The target is the regulatory protein RecX from Dethiosulfovibrio.

Target sequence: MDRHERYLQNLLGRGVYPRKELFVRLRRKGCEWSTAEALLNRYEELGLIDDRAYSILFVDGHPDWSIRRIRDELRSRGIPSDFIVEAIEEADIDEEERAIRLAEGWRSVGIESRKIEARLFRRGFPGDVVYRALGDDVQRRERPD

Starting antibody Fv, numbered sequentially along each chain: VH: QVQLVQSGAEVKKPGSSVKVSCKASGGTFSKFYISWVRQAPGQGLEWMGWIIPEISMLNYAQKFQGRVIITADESSNTAYMELNSLKSEDTAVYYCAKTSLYKELGIRHGGADASNIWGQGTMVTVSS VL: DIVLTQTPLSLPVSLGDQASISCRSSQSPVEGDEFTFFHWYLQKPGQSPKLLIYKISNLASGVPDRFSGSGSGTDFTLKISRVEAEDLGVYFCSQELFLTSTTFGAGTKLELK

Folding the sequences together gives this model.
Amino acid sequence: MDRHERYLQNLLGRGVYPRKELFVRLRRKGCEWSTAEALLNRYEELGLIDDRAYSILFVDGHPDWSIRRIRDELRSRGIPSDFIVEAIEEADIDEEERAIRLAEGWRSVGIESRKIEARLFRRGFPGDVVYRALGDDVQRRERPD
Amino acid sequence: QVQLVQSGAEVKKPGSSVKVSCKASGGTFSKFYISWVRQAPGQGLEWMGWIIPEISMLNYAQKFQGRVIITADESSNTAYMELNSLKSEDTAVYYCAKTSLYKELGIRHGGADASNIWGQGTMVTVSS
Amino acid sequence: DIVLTQTPLSLPVSLGDQASISCRSSQSPVEGDEFTFFHWYLQKPGQSPKLLIYKISNLASGVPDRFSGSGSGTDFTLKISRVEAEDLGVYFCSQELFLTSTTFGAGTKLELK
């Protein structure tokens, strides 16, 4: 067995990887460009490498993440934009529900609304979602009477 | 519709070896992998390892590393599990199971669809 | 090593009862939690194990909707809304690290009182 194929098998037996990361790792080990492409194409045909499945599994495994955070992370991992869009749409994410669930959890341990707002924004939730998740607390703060 | 048929029961002495076969029928042996799981009498399930026959890719549970040899013959659609240096605690039913790859799990909503096709089991008894 | 702890180990019931079985993982893997899967299997007397629920809450093909699964983090639950005779047997939870390893719980025996 070729040394680069053995290296690829060892990686795949220890974790789940997007195609781009495997390509970069093979190249770092001195695998010629066209050889790396051929190996990855073959393993993709076998179903051991599948960026579409990767993106679906990633979304499913991050039930508390905002859509923006999910999209940005998948893009940084080299997932094609079509697969990212498809995975997010298929998940039918209720982003407001996620924000409400996080806010209620933090409120239950005494985190004040201003800090909850900041946490939601840092996690990539859009402003309208943050506003609706916090309700009256945000409305009172934004009305300087 | 894949079926997995295993070899018959065996009685072995301590220190010997056993080789259990698992034949797939009703489908292609390539494009999925075969796991081996055992169950001691009255006890739970214990994963031993798996093989992807087409590329001879293997993974062994650490507990069995060095004692288990998993092989496959793609031309006969048969996988094998050999356990060496048998002890009385190796008395168990040994199962093979088809384990799905990414593409066989379906892409909609993703996820691993754990193997839903198991062989009938092979009782291996190790006694003096 | 990951350890799955099932409770109870034996669950005596009458037909028609609700049943609830718990599985707790000793820990989730630190990196790649999104690729760790929890499943439930049923092993009826004299038979091989059979997939019942995959990925926490999805019913396998042919499994009646009186079965449900739920959970998050390290705590997972299987419920049967109304136990029937065909449901008797041993229930195993499992945690699968895709392409790496599989761990099983010790099992919960669902049996008649």

All structures and outcomes here are computed predictions, with no affinity measurements behind them.

What happens with light-chain Phe35Gln and Phe98Leu?

Result: The pair is predicted to be strongly deleterious, so the starting antibody remains the working design. Phe35 packed against target Val16, Tyr54 and Leu57, and Phe98 against Val16. The variant has no reliable pose. Polar glutamine probably suits this hydrophobic patch poorly, though neither swap is tested alone.

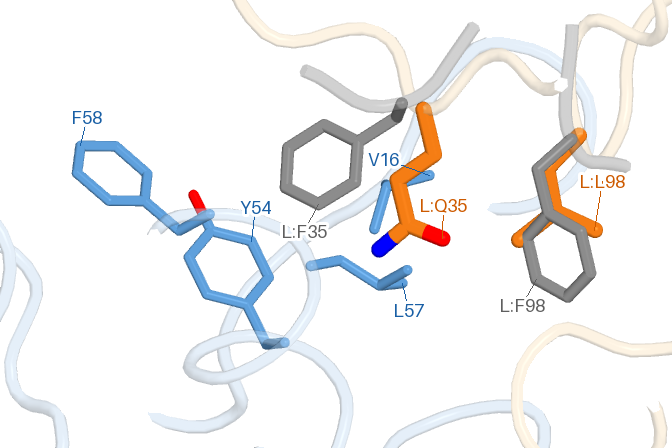
Light-chain Phe35Gln and Phe98Leu by target Val16, Tyr54 and Leu57, with old side chains gray, new ones orange and target residues blue. The close-ups each come from a single predicted structure, whose polar contacts are dashed; some don't hold up in repeat predictions, and the text doesn't count them.

How does a variant with heavy-chain Ile52Val and Gly111Phe plus light-chain Phe37Leu and Leu99Ile fare?

Result: It is predicted to be neutral and is set aside. The shorter Val52 loses target Leu48, and position 111 has no stable contact either way. Leu37 and Ile99 preserve the packing on target Leu57 and Leu48, respectively, so these hydrophobic replacements seem interchangeable with the originals.

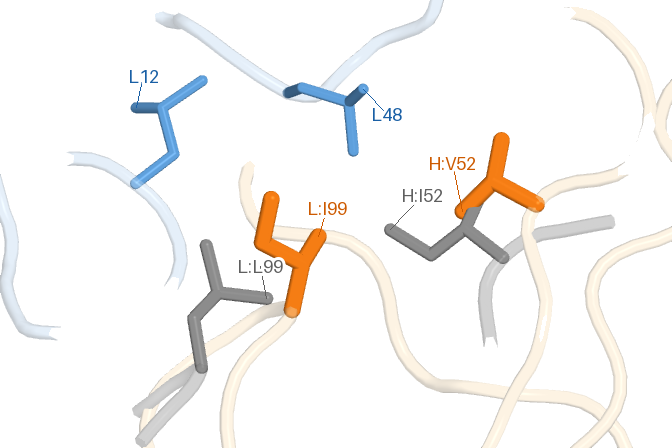
Light-chain Leu99Ile and heavy-chain Ile52Val by target Leu12 and Leu48.

What about Tyr102His, Ile107Leu, Arg108Trp and Gly110Ile, all in heavy-chain CDR-H3?

Result: The prediction is strongly deleterious, and the working design stands. Tyr102 lay against target Ala53 and Leu57, Arg108 grazed Ile56 and Glu90, and the other two made no lasting contact. No dependable pose emerges. Losing the tyrosine's packing or crowding the loop could be responsible.

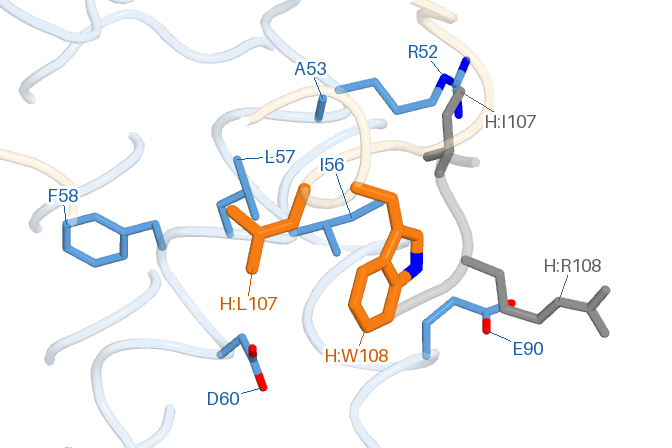
Heavy-chain Arg108Trp and Ile107Leu near target Ile56, Asp60 and Glu90.

What does light-chain Glu34Gly do?

Result: This swap is predicted to be neutral and is not kept. Glu34 in CDR-L1 formed a salt bridge with target Arg77, and glycine puts nothing in its place. The bridge apparently adds little, as is common for charge pairs that compete with water.

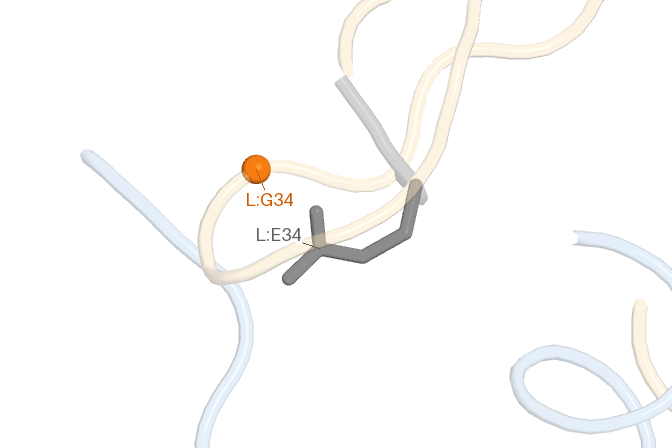
Light-chain Glu34Gly, with no target residue near enough to draw.

What follows from light-chain Phe37Val and Leu99Asn?

Result: Together they are predicted to be beneficial and enter the working design. Val37 only brushes target Leu57, where phenylalanine packed. In CDR-L3, position 99 trades packing on target Leu48 for a hydrogen bond to the Leu12 backbone. Heavy-chain Tyr33 now covers Leu48, while heavy-chain Tyr102 and Lys103 gain hydrogen bonds to the backbone of target Tyr54 and Gly47. The smaller side chains may let the heavy chain settle more snugly.

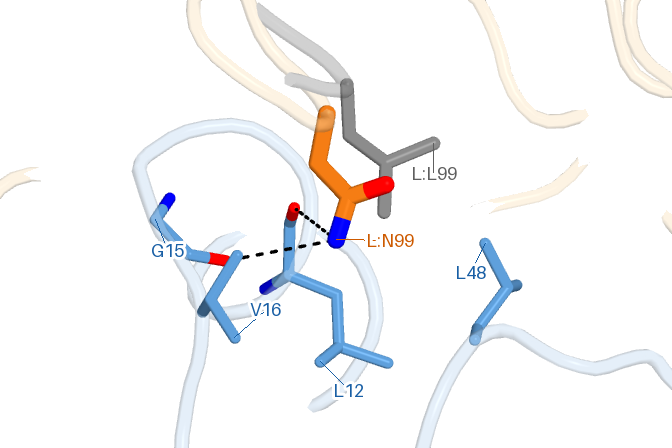
Light-chain Leu99Asn among target Leu12, Gly15, Val16 and Leu48.

How do heavy-chain Leu105Gly and light-chain Thr100Ile play out?

Result: A deleterious effect is predicted, and both are dropped. Gly105 gives up a faint contact with target Leu57, while Ile100 keeps threonine's packing on Arg14 and adds Gly15. However, the pose moves, and heavy-chain Tyr102 loses target Val16, Ala53 and its bond to Tyr54. A glycine that loosens CDR-H3 is one possible cause.

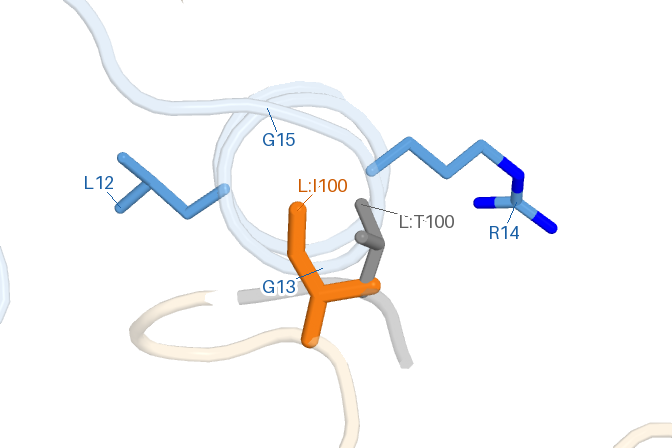
Light-chain Thr100Ile beside target Gly13, Arg14 and Gly15.

What is the effect of heavy-chain Ile55His and Arg108Leu?

Result: The variant is predicted to be strongly deleterious and is discarded. Ile55 in CDR-H2 packed on target Tyr43 and Leu46, with its backbone bonded to Gln9. In the working design, Arg108 forms salt bridges with target Asp60 and Glu90, bonds to the Ala87 backbone and packs on Ile56, Glu90 and Ala91. The variant's pose is unresolved, but leucine cannot supply those polar interactions, and histidine is less hydrophobic than isoleucine.

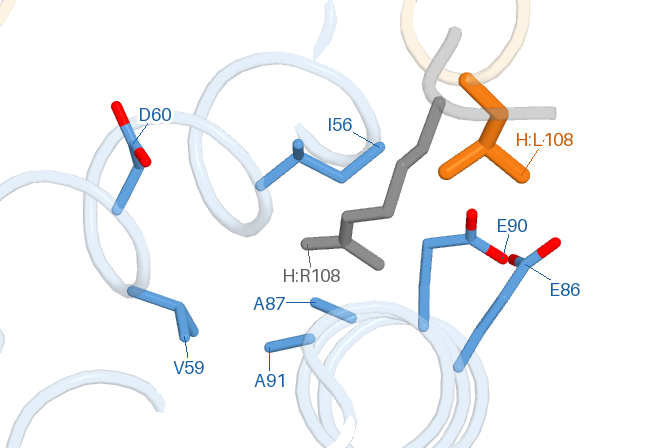
Heavy-chain Arg108Leu near target Ile56, Asp60, Ala87 and Glu90.

What comes of heavy-chain Leu101Val, Tyr102Pro and Gly106Lys with light-chain Val30Ile?

Result: These are predicted to be deleterious as a set, and none is retained. Tyr102 spanned target Val16, Asp50, Ala53, Tyr54 and Leu57, whereas proline merely skims Gly47 and Leu48, which is probably the main loss. Ile30 also loses valine's contact with target Gly61. Positions 101 and 106 touch only lightly before and after.

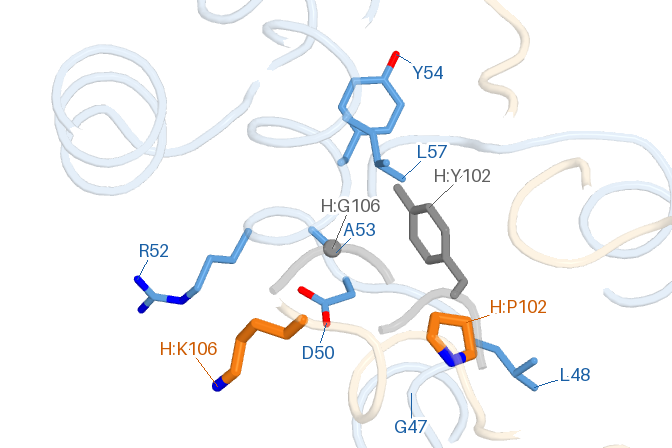
Heavy-chain Tyr102Pro and Gly106Lys near target Leu48, Arg52, Tyr54 and Leu57.

What does light-chain Asp33Asn bring?

Result: It is predicted to be beneficial and joins the working design. Asp33 had no consistent target contact. Asn33 makes a backbone-to-backbone hydrogen bond with target Val16, and both packs against and bonds to Tyr17. Replacing the charge with an amide, which can donate hydrogen bonds, plausibly lets CDR-L1 approach this target loop.

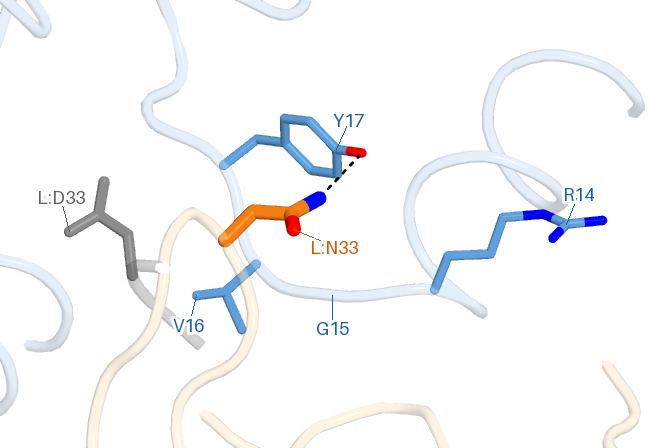
Light-chain Asp33Asn beside target Val16 and Tyr17.

How does the design respond to heavy-chain Ile52Val and Leu101Asn with light-chain Phe98Pro and Thr100Ile?

Result: The combination is predicted to be beneficial, and all four carry forward. Asn101 packs on target Gly47, which leucine only grazed. Ile100 exchanges a hydrogen bond to the target Gly13 backbone for packing on Arg14 and Gly15. Val52 releases target Leu48, and Pro98 leaves Leu57 to rest lightly by Gly15 and Val16. Heavy-chain Tyr33 regains Leu48 and bonds to the backbone of Leu46 and Leu48, perhaps outweighing the losses. No single swap can take the credit, but Ile100, earlier paired with Gly105, is evidently tolerable here.

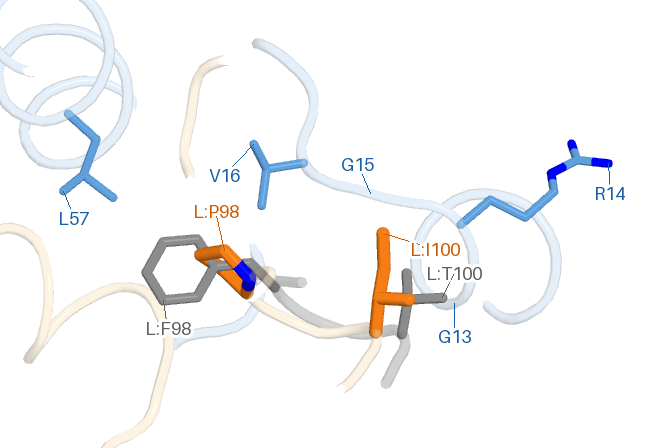
Light-chain Thr100Ile and Phe98Pro near target Arg14, Gly15, Val16 and Leu57.

What about light-chain Pro98Ile?

Result: The prediction is neutral, so proline stays. Isoleucine turns a glancing contact with target Val16 into real packing, and light-chain Asn33 recovers its lapsed contacts with Val16 and Tyr17. Light-chain Glu34, however, lets go of target Phe58 and His62. Gains and losses may cancel.

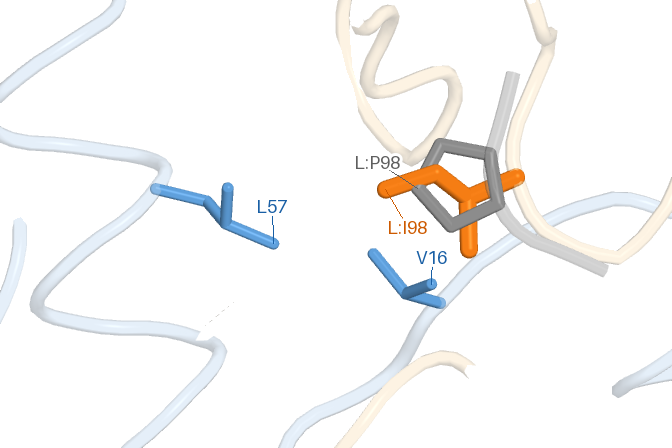
Light-chain Pro98Ile near target Val16 and Leu57.

What happens when heavy-chain Lys31Arg and Ser56Tyr accompany light-chain Lys55Tyr and Asn99Ser?

Result: They are predicted to be strongly deleterious, leaving the working design unchanged. Asn99 bonds to the target Gly15 backbone in the working design, and the shorter serine loses that bond. Heavy-chain Glu54 also loses its salt bridge to target Arg42. Arg31 still packs on target Leu46, Tyr56 still grazes Gln9, and Tyr55 gains packing on Leu57 and Asp60. The contacts only partly explain so large a drop.

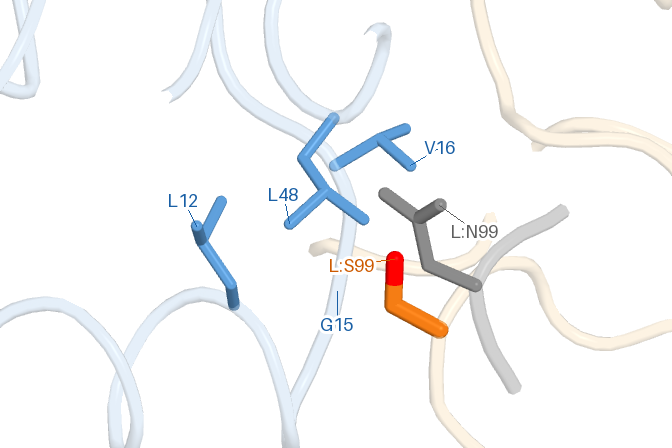
Light-chain Asn99Ser among target Leu12, Gly15, Val16 and Leu48.

How do heavy-chain Asn59Asp, Tyr102Arg and Arg108Gln fare alongside light-chain Pro98Arg?

Result: This set is predicted to be strongly deleterious and is not adopted. Asp59, unable to donate a side-chain hydrogen bond, loses the target Gly13 backbone. Gln108 loses the entire network around target Asp60 and Glu90. Arg102 keeps Val16 and Leu57 and bonds to the Leu48 backbone, but forfeits tyrosine's other contacts. Arg98 gains contacts with target Arg14 and Gly15, apparently too little to compensate.

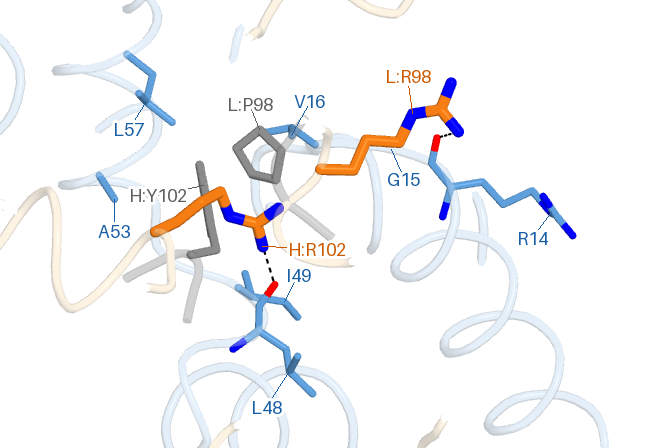
Heavy-chain Tyr102Arg and light-chain Pro98Arg near target Arg14, Val16, Leu48 and Leu57.

What do heavy-chain Tyr33Ile and light-chain Glu34His do?

Result: A neutral effect is predicted, and the working design holds. Ile33 loses tyrosine's hydrogen bonds to the backbone of target Leu46, Gly47 and Leu48. His34 abandons target Phe58, His62 and Arg77 for the Arg14 backbone. New links may compensate, including heavy-chain Lys31 to target Glu45 and heavy-chain Asn101 to the Leu46 backbone.

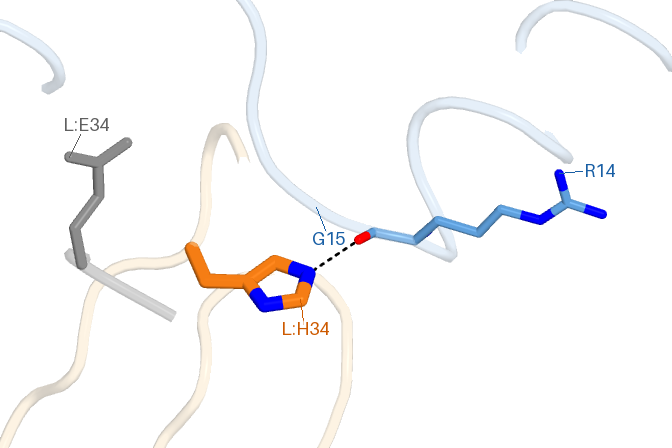
Light-chain Glu34His beside target Arg14 and Gly15.

What results from heavy-chain Lys31His, Tyr33Gly, Ile55Phe and Arg108Leu?

Result: The variant is predicted to be strongly deleterious and is left behind. His31 and Gly33 lose their hold around target Leu46. Phe55 keeps Tyr43 and Leu46 and adds Leu48, but loses the bond to Gln9. Leu108 still packs on target Ile56 and Glu90, without the salt bridges. The pose shifts, and heavy-chain Glu54 parts from target Arg42. Several losses probably add up.

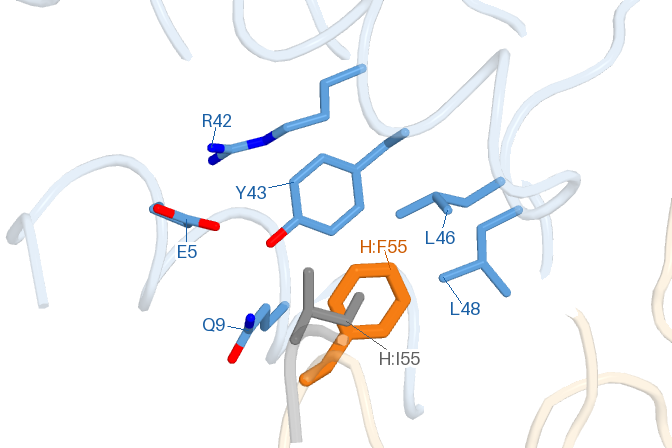
Heavy-chain Ile55Phe near target Gln9, Tyr43, Leu46 and Leu48.

The best design overall carries heavy-chain Ile52Val and Leu101Asn with light-chain Asp33Asn, Phe37Val, Phe98Pro, Leu99Asn and Thr100Ile. It has a confidently modelled interface and is predicted to be far better than the start.

Final sequences: VH: QVQLVQSGAEVKKPGSSVKVSCKASGGTFSKFYISWVRQAPGQGLEWMGWIVPEISMLNYAQKFQGRVIITADESSNTAYMELNSLKSEDTAVYYCAKTSNYKELGIRHGGADASNIWGQGTMVTVSS VL: DIVLTQTPLSLPVSLGDQASISCRSSQSPVEGNEFTVFHWYLQKPGQSPKLLIYKISNLASGVPDRFSGSGSGTDFTLKISRVEAEDLGVYFCSQELPNISTTFGAGTKLELK

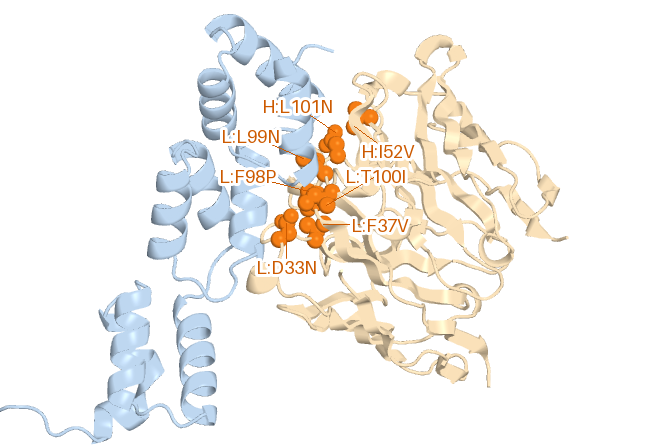
The whole final complex, with the target pale blue, the binder pale orange and side chains that differ from the start as orange spheres.

The predictions favor aromatic rings at heavy-chain 102 and light-chain 35, covering target Val16 and Leu57. They favor arginine at heavy-chain 108, facing target Asp60 and Glu90, and isoleucine at heavy-chain 55 against Tyr43 and Leu46. Every variant that replaces one of these fares worse, although always alongside other swaps.

Exposed target backbone around Gly13 and Gly15 appears to suit asparagine at heavy-chain 59 and light-chain 99. At light-chain 33, asparagine over aspartate is the one gain isolated to a single swap, even though its contacts do not persist in the final model. Light-chain 34 and 98 and heavy-chain 33 are more forgiving. The predictions argue against stripping the central aromatic rings, neutralizing heavy-chain Arg108 or removing hydrogen-bond donors at heavy-chain 59 and light-chain 99.